# Reshaping a nanobody interface, side chain by side chain

Our target is an insertion element IS402-like domain-containing protein from Bacilli.

Target sequence: MNYPSNPSRHQFELIRPDLEAARQSTRPRKYDLYDLFCAVAYVLKTGCQWRQLPADFPNWQSVYYYYRVWSEEQIIDEPSILDKCLKKLSLPYGKNNHARLKHLS

Starting nanobody, numbered sequentially rather than by an antibody scheme: EVQLVESGGGLVQPGGSLTLSCAASGFSISGYHMAWYRQAPGKKRELVAYIFEDGDTFYMKSVKGRFTISRDNAKNSVYLQMNSLRAEDTAVYYCAADDVDTTELYWGQGTLVTVSS

Co-folded model of the target and the binder:
């Protein structure tokens, strides 16, 4: 899959350790972490509904689970791991609640 | 009114077992991802177990192999089977329904689990 919202794989390696550290599950991953992050970035950029994620991304339910985990604050009043990772990649999105930055108009 | 009501908490000895139940009313859980969270005194709430609409599951690392989340859509209920309980499992356990469309969680009132000799 090749969407304008995707970071390069090289850029992604800057944030991979942070995203791995936030993962709570011990079961083997079904999907490449890069593909999961690209799917989250796609939703944040386009504002599409999670259920309408294009079919060439990982299953939308799995994508949403990782979005939930990465969006949870680890410390009250501090940015989520997802917010920190988006900033490291200089990806533009709204000011807060990137999950709520659905640009539906 | 949308409600989630947890039950089954209590005092149990280390190594013991408990089953938590969460009964939903006012909506059908079949269209929701469901979860158990817990919050120990002085700690932030943490995700313990997550069950997808299709029944697939994820677990917190420290509970994998000891806890099992399950759902029974016909009974509109979610369960958490907790085995080999340890003192560090002591917390208030919350059932949550994950509304993917709004990204909001709906919470139950919580049920206290105390693991102590």
């Amino acid at each position: 899959m090749n969407y304008p919202s995707n970071p390069s794989r090289h850029q992604f390696e800057l944030i991979r350790p942070d995203l791995e550290a936030a993962r709570q599950s011990t079961r083997p991953r079904k999907y490449d972490l890069y593909d999961l992050f690209c799917a989250v970035a796609y939703v944040l950029k386009t504002g599409c509904q999670w259920r309408q994620l294009p079919a060439d991304f990982p299953n939308w339910q799995s994508v949403y689970y990782y979005y939930r985990v990465w969006s949870e604050e680890q410390i009250i009043d501090e940015p989520s791991i997802l917010d920190k990772c988006l900033k490291k990649l200089s990806l533009p999105y709204g000011k807060n609640n990137h999950a709520r930055l659905k640009h539906l108009s | 009114e949308v409600q989630l009501v947890e039950s089954g908490g209590g005092l149990v000895q280390p190594g013991g077992s408990l089953t938590l139940s969460c009964a939903a009313s006012g909506f059908s859980i079949s269209g929701y991802h469901m979860a158990w969270y817990r919050q120990a005194p002085g700690k932030k709430r943490e995700l313990v177990a997550y069950i997808f609409e299709d029944g697939d599951t994820f677990y917190m690392k420290s509970v994998k192999g000891r806890f099992t989340i399950s759902r029974d859509n016909a009974k509109n209920s979610v369960y958490l089977q907790m085995n080999s309980l340890r003192a560090e499992d002591t917390a208030v356990y919350y059932c949550a329904a994950d509304d993917v469309d709004t990204t909001e969680l709906y919470w139950g009132q919580g049920t206290l689990v105390t693991v102590s000799s």

Every structure and binding effect here is a computed prediction, and none is an experimental measurement.

## CDR2 and the target's Tyr65

We begin with F52Y+F58D, taking the starting nanobody as the reference. Binder Phe52 rests on target Gln61 and Tyr65, and binder Phe58 on target Ser25, Arg27 and Tyr65. With this pair, predicted binding holds steady, so the reference stays.

The new Tyr52 keeps the same partners, while Asp58 hydrogen-bonds to target Ser25, forms a salt bridge with Arg27 and still meets Tyr65. These polar contacts may just repay the loss of a ring.

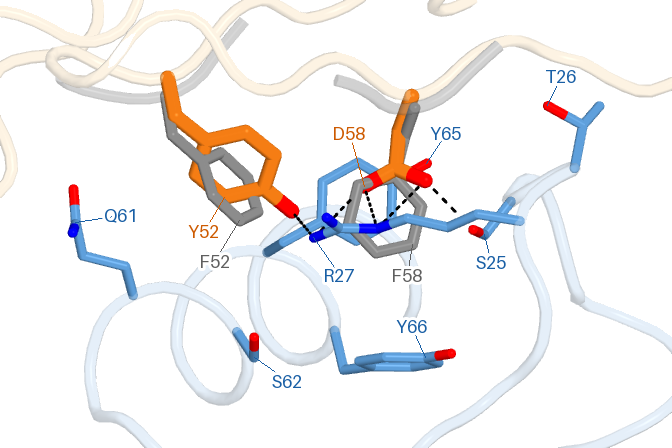
F58D and F52Y near target Ser25, Arg27, Gln61 and Tyr65, with old side chains gray, new ones orange and target residues blue. Here and below, any dashes link polar atoms that lie close in one sampled model; some don't hold up in repeat predictions, and the text doesn't count them.

Next comes H33I+F58L+T103G. Besides Phe58, this replaces binder His33, which touches target Gln61 and Tyr64, and binder Thr103, which touches target Tyr64 and Tyr67. According to the prediction, the trio makes the binder no better or worse at holding the target, and we set it aside. The variant cannot be placed reliably, so contacts offer no explanation.

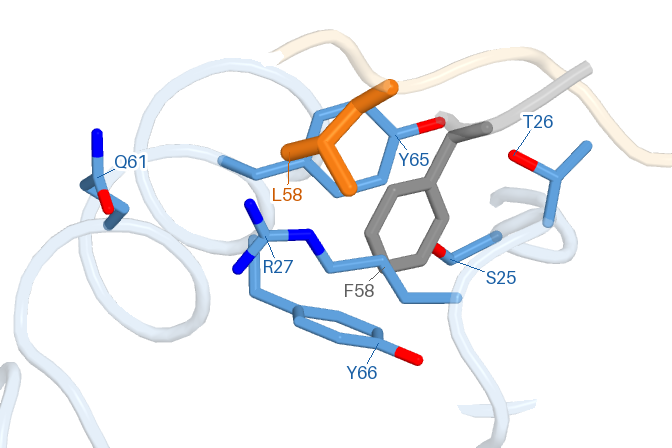
F58L beside target Ser25, Arg27 and Tyr65.

## CDR3 and the target's Tyr64

Now take T103G alone. Binder Thr103 lies against target Tyr64 and Tyr67, and its backbone hydrogen-bonds to target Arg68. Once T103G is introduced, the nanobody becomes a weaker binder in the model, so threonine stays.

The new geometry is uncertain. Glycine may cost packing and loosen the loop, although the previous step shows that the penalty is not visible in every combination.

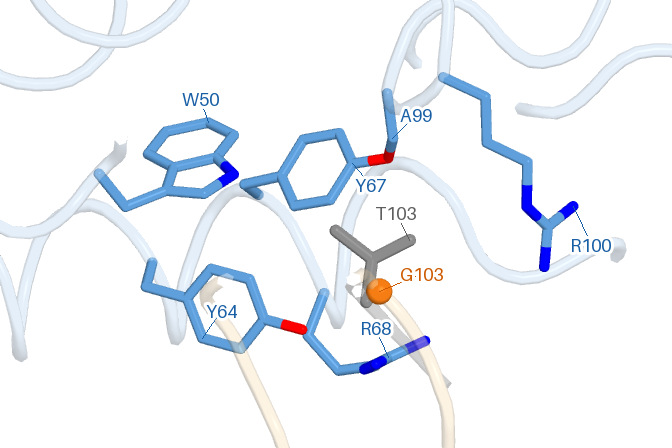
T103G, laid onto the reference pose, near target Tyr64, Tyr67 and Arg68.

H33Y+V100F+D101N spans two loops. Binder His33 meets target Gln61 and Tyr64, Val100 nestles against target Trp50, Trp60 and Tyr64, and Asp101 pairs with target Arg51. The variant's predicted affinity decreases, and we keep the reference. No dependable structure emerges; crowding by larger rings and loss of the salt bridge are both possible causes.

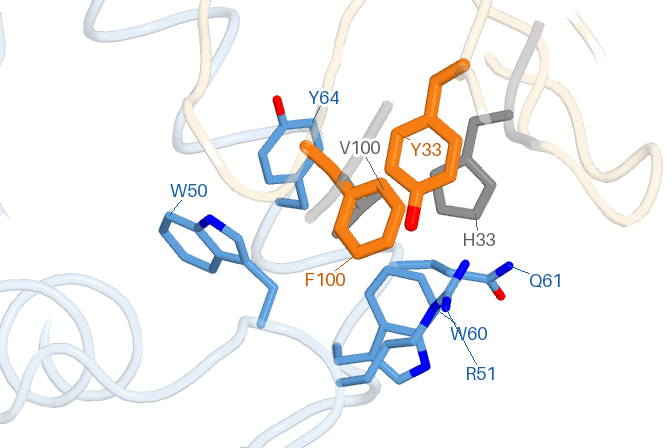
V100F and H33Y among target Trp50, Trp60, Gln61 and Tyr64.

## Along the helix from target Gln61 to Arg68

Consider D56N+F58N+Y59F. Binder Asp56 forms a salt bridge with target Arg27, Phe58 covers target Ser25, Arg27 and Tyr65, and Tyr59 grazes the target's Gln24 to Thr26 loop. Introduce these changes and what you get is an improvement in predicted binding. This becomes the reference.

The binder shifts. Its Asn56 hydrogen-bonds to target Gln61, Asn58 rests on target Tyr65, and the Phe59 backbone bonds to that same tyrosine. Binder Tyr50 gains contact with target Tyr64, though some contacts elsewhere are lost. A better seat on the helix may explain the gain, but no single change can claim it.

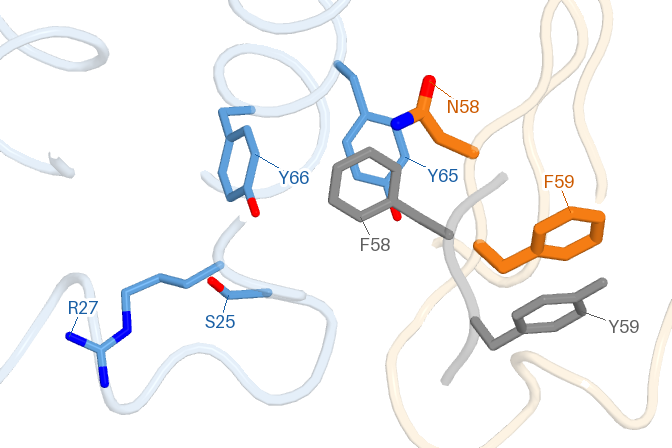
F58N and Y59F near target Ser25, Arg27 and Tyr65.

From here we try N56Q+L105W. Binder Asn56 has its bond to target Gln61, and binder Leu105 leans on target Arg68. With these changes, predicted binding weakens sharply, and both are dropped. The model finds no convincing placement. Both side chains grow, so either might overfill its space.

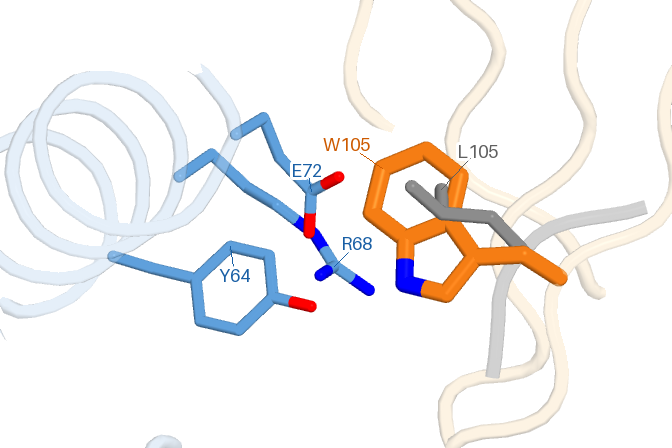
L105W, overlaid on the reference pose, near target Tyr64, Arg68 and Glu72.

What about V100W+D101R+E104G? Binder Val100 now touches target Trp50 and Tyr64, Asp101 pairs with target Arg51, and Glu104 brushes target Arg68. According to the prediction, this set leaves the binder's hold about the same, and the reference stands.

Trp100 spreads across target Arg51, Trp60 and Tyr64, while binder Arg101 has no lasting partner and Gly104 stays marginal. The larger ring may offset the missing salt bridge.

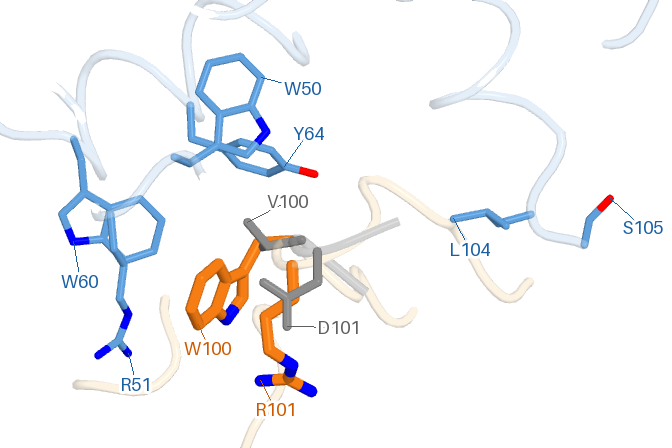
V100W and D101R beside target Trp50, Arg51, Trp60 and Tyr64.

The next step is N58L+T103G+L105E. Binder Asn58 touches target Tyr65, Thr103 engages target Tyr67 and Arg68, and Leu105 also meets that arginine. Once these go in, the nanobody is predicted to become a far weaker binder, and we discard it. There is no trustworthy structure to inspect. T103G is a suspect, having hurt alone, but its companions may add to the damage.

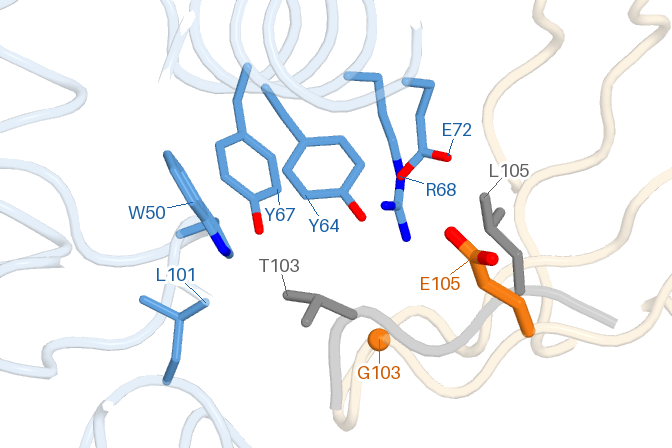
T103G and L105E, superimposed on the reference pose, near target Tyr67, Arg68 and Glu72.

In D54Y+N58G+L105I, we replace binder Asp54, which hydrogen-bonds to target Gln61, along with Asn58 on target Tyr65 and Leu105 on target Arg68. This variant's computed affinity falls steeply, so the reference remains. Its placement is unresolved. A lost hydrogen bond, a floppier CDR2 or isoleucine's different branching could each contribute.

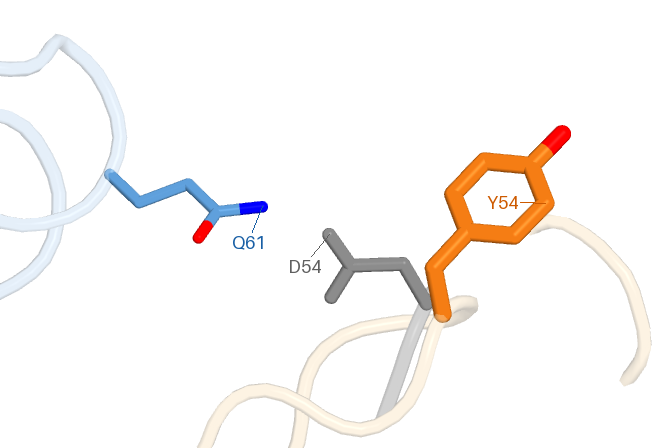
D54Y, laid onto the reference pose, beside target Gln61.

Now for N58F+E104K. Binder Asn58 sits on target Tyr65, and binder Glu104 only skims target Arg68. Introduce the pair and you get better predicted binding, and a new reference.

The restored Phe58 covers target Gln61, Ser62 and Tyr65, and binder Phe52 gains contact with target Tyr64. Binder Lys104 hardly reaches target Arg68 and Lys102. Broader aromatic packing is the likelier explanation, though we cannot separate it from the charge reversal.

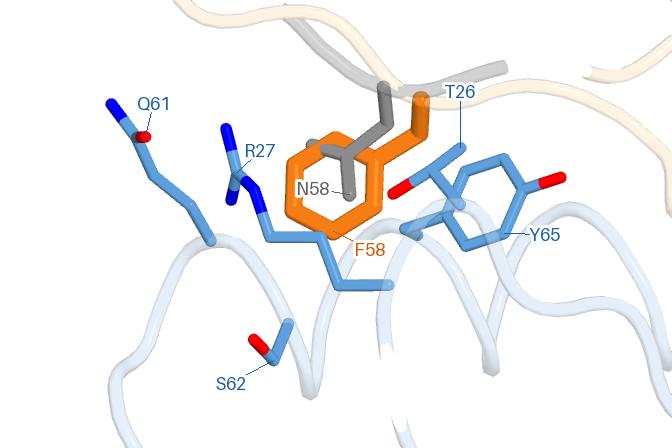
N58F beside target Gln61, Ser62 and Tyr65.

## CDR1 and the target's Arg51

H33P changes a binder histidine that by now only grazes target Arg51 and Trp60. With H33P, modelled binding improves, and we carry it forward.

Proline itself scarcely touches target Arg51, but the binder shifts: its Glu53 forms a salt bridge with that arginine, and its Val100 settles against it too. The benefit is probably indirect, with the small, rigid residue letting neighbouring loops sit differently.

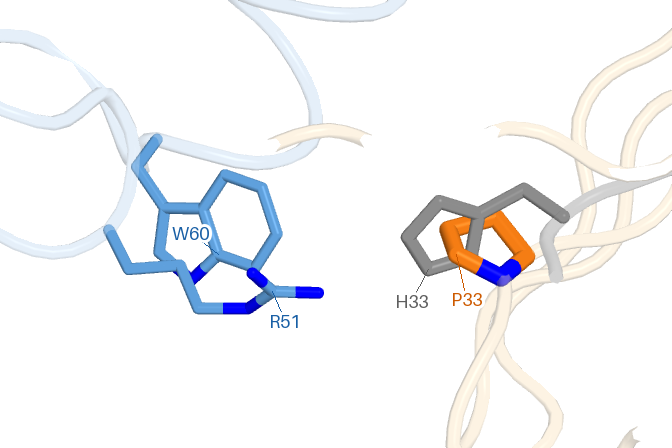
H33P near target Arg51 and Trp60.

## The CDR2 and CDR3 sides of the interface

We turn to F58Y+F59I. Binder Phe58 lies on target Gln61, Ser62 and Tyr65, while Phe59 lightly touches target Ser25, Thr26 and Tyr65. According to the prediction, the pair makes the binder neither better nor worse at holding on, so both phenylalanines stay.

Tyr58 hydrogen-bonds to target Arg27 and Ser62, Ile59 remains peripheral, and binder Phe52 loses target Tyr64. New hydrogen bonds must displace water, which may be why they bring no net gain.

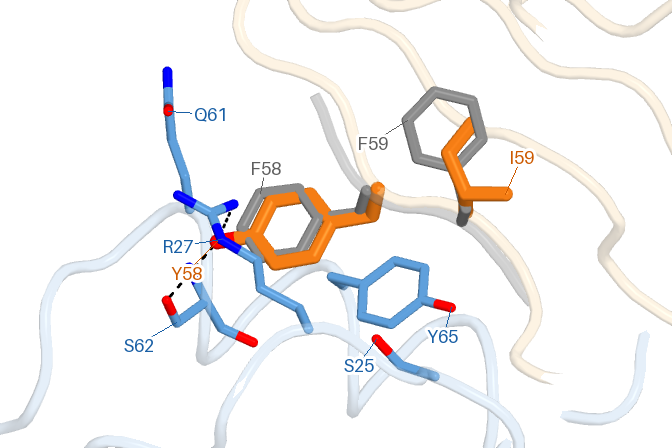
F58Y and F59I near target Arg27, Ser62 and Tyr65.

Take N56D+V100P+T103G. Binder Asn56 bonds to target Gln61, Val100 touches target Trp50, Arg51 and Tyr64, and Thr103 rests against target Trp50 and Tyr67. The variant's expected affinity drops greatly, and we leave it behind.

Asp56 turns to target Arg27, Pro100 loses target Arg51, and Gly103 keeps only the backbone bond to target Arg68. Binder Phe58 also leaves target Gln61. Loosening both loops together may account for the size of the loss.

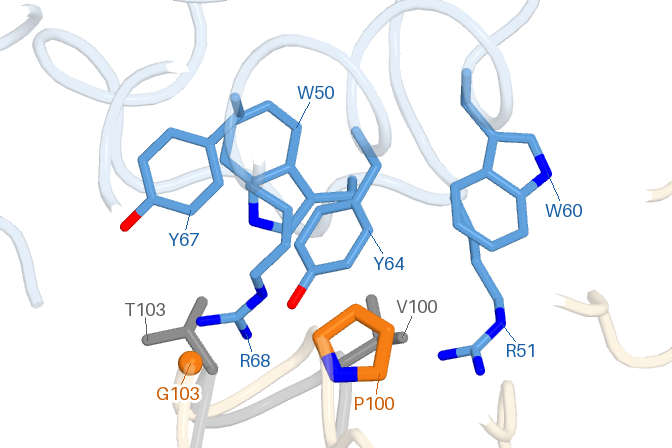
V100P and T103G among target Trp50, Arg51, Tyr64, Tyr67 and Arg68.

F59L alters just the binder ring that skims target Ser25, Thr26 and Tyr65. Once it is introduced, the modelled binder is neither tighter nor weaker, and the reference is unchanged. Leu59 makes a backbone-to-backbone hydrogen bond with target Thr26, suggesting that an aromatic side chain is dispensable here.

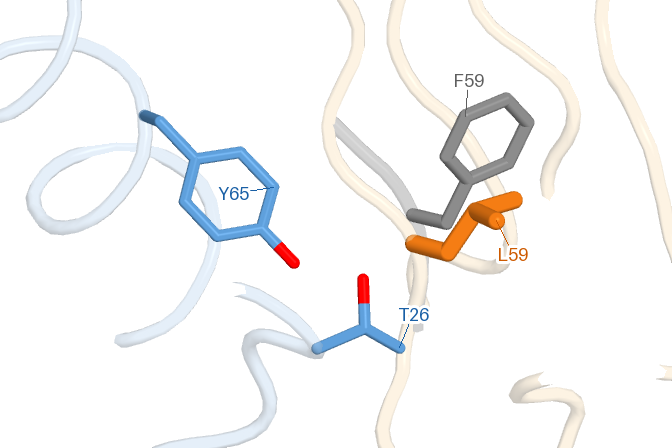
F59L near target Thr26 and Tyr65.

Next is Y50R+D54F. Binder Tyr50 lies against target Tyr64 and Tyr65, and binder Asp54 bonds to target Gln61. Introduce these and what you get is a large decline in predicted binding, so neither is kept.

The binder adopts a different pose, with its Arg50 close to target Arg68 and its Phe54 against target Gln61 without the hydrogen bond. Charge repulsion and the loss of well-matched contacts are both plausible causes.

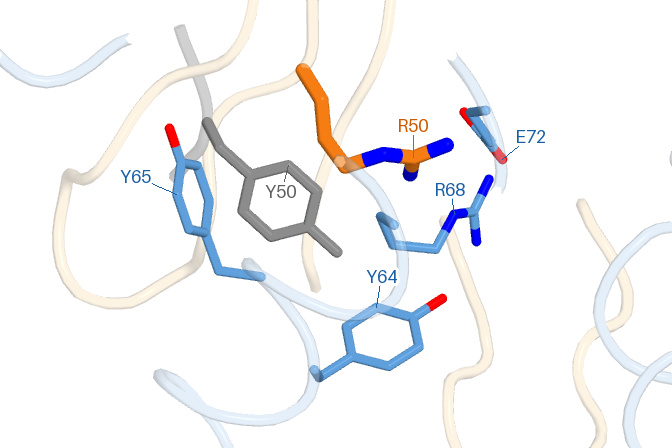
Y50R near target Tyr64, Tyr65 and Arg68.

E53S+F59Y+L105E involves binder Glu53, paired with target Arg51; Phe59, at the fringe of target Thr26 and Tyr65; and Leu105, against target Arg68. With this combination, computed binding weakens greatly, and the reference holds.

Ser53 finds no stable partner. The Tyr59 backbone bonds to target Thr26 and Tyr65, and Glu105 forms a salt bridge with target Arg68. However, binder Val100 loses target Arg51, and binder Thr103 loses target Trp50 and Tyr67. The new salt bridge apparently cannot replace the old one and the packing lost with it.

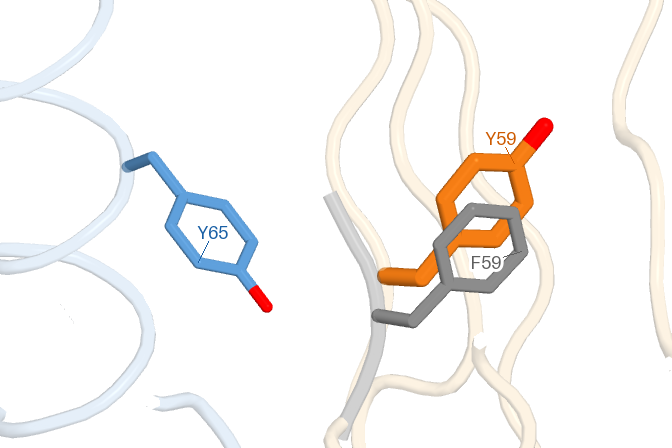
F59Y beside target Tyr65.

## Around the target's Trp50 and Trp60

Consider P33Y+F52H+L105W. Binder Pro33 just reaches target Arg51, Phe52 sits against target Trp60, Gln61 and Tyr64, and Leu105 meets target Arg68. According to the prediction, these changes make the binder much worse at holding the target, and we pass them over. Without a reliable structure, we can only suspect excess bulk at binder positions 33 and 105, or poorer packing by the more polar histidine.

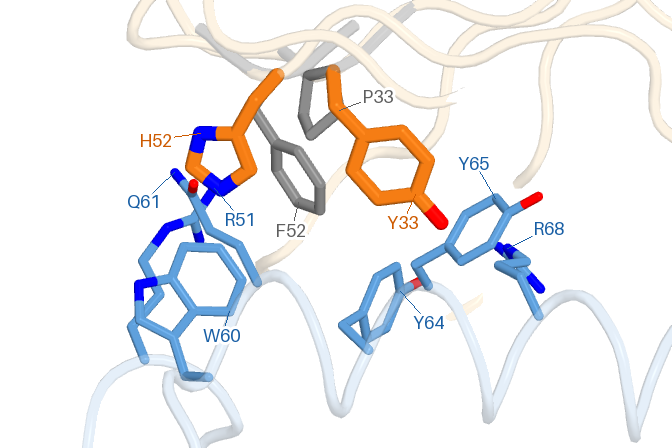
F52H and P33Y, overlaid on the reference pose, near target Arg51, Trp60, Gln61 and Tyr64.

T103V swaps a hydroxyl for a methyl. Binder Thr103 rests on target Trp50 and Tyr67, with its backbone bonded to target Arg68. The variant's predicted affinity is maintained, and we keep threonine.

Val103 only brushes those residues, while binder Tyr37 and Phe59 gain hydrogen bonds to target Glu72 and Ser25, respectively. Gains elsewhere may balance the looser local fit.

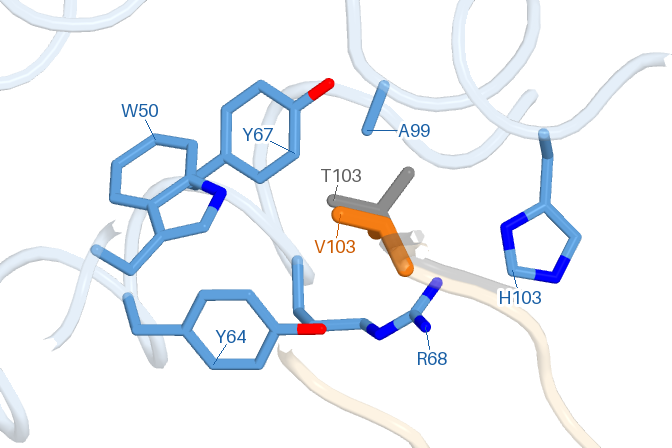
T103V among target Trp50, Tyr64, Tyr67 and Arg68.

Now try F59Y+V100P. Binder Phe59 grazes target Ser25, Thr26 and Tyr65, and Val100 touches target Trp50, Arg51 and Tyr64. Introduce both and you get no real shift in predicted binding, so the reference stays.

The Tyr59 backbone bonds to target Tyr65. Pro100 keeps target Tyr64 and makes a backbone hydrogen bond to target Trp50. Proline thus seems tolerable here, suggesting that it does not by itself explain the loss with N56D+V100P+T103G.

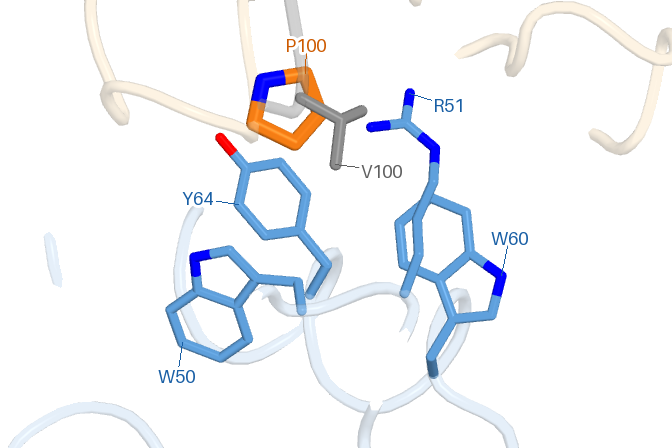
V100P near target Trp50, Arg51, Trp60 and Tyr64.

## The interface as a whole

The best design of the series carries H33P+D56N+Y59F+E104K, with position 58 back at phenylalanine. It is predicted to bind far better than the start, although confidence in its interface is only moderate.

Its sequence is: EVQLVESGGGLVQPGGSLTLSCAASGFSISGYPMAWYRQAPGKKRELVAYIFEDGNTFFMKSVKGRFTISRDNAKNSVYLQMNSLRAEDTAVYYCAADDVDTTKLYWGQGTLVTVSS

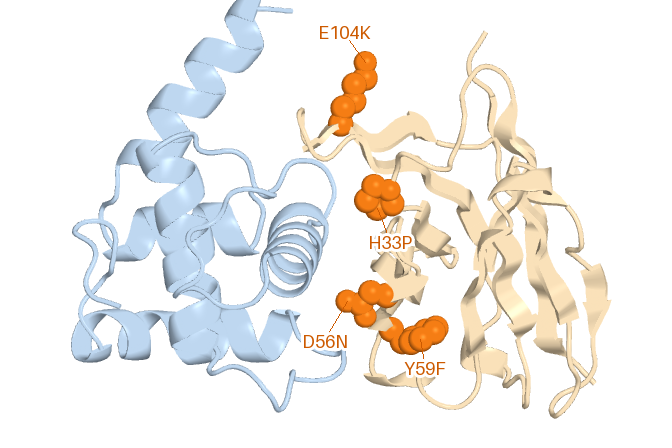
The whole final complex, with the target pale blue, the binder pale orange and side chains that differ from the start as orange spheres.

So what does this target want? The predictions favor aromatic cover over its helix from Trp60 to Tyr65, supplied by binder Tyr50, Phe52 and Phe58, with short polar side chains at binder positions 54 and 56 bonding to target Gln61. They favor acids facing the target's arginines: binder Glu53 and Asp101 at Arg51, and binder Asp98, never varied here, at Arg68. Proline is favored at binder position 33, apparently for how it seats the loops, while Thr103 and Leu105 supply compact packing around target Tyr67 and Arg68.

Binder positions 59 and 100 accept several largely hydrophobic side chains, and 58 has some latitude too. The predictions argue against glycine at binder position 103. Less directly, since these changes come only in combinations, they argue against arginine at 50, large rings at 54, tyrosine at 33, and replacing Glu53 or Leu105. Be wary of giving up packing for an extra hydrogen bond or salt bridge, which is no guarantee of tighter predicted binding.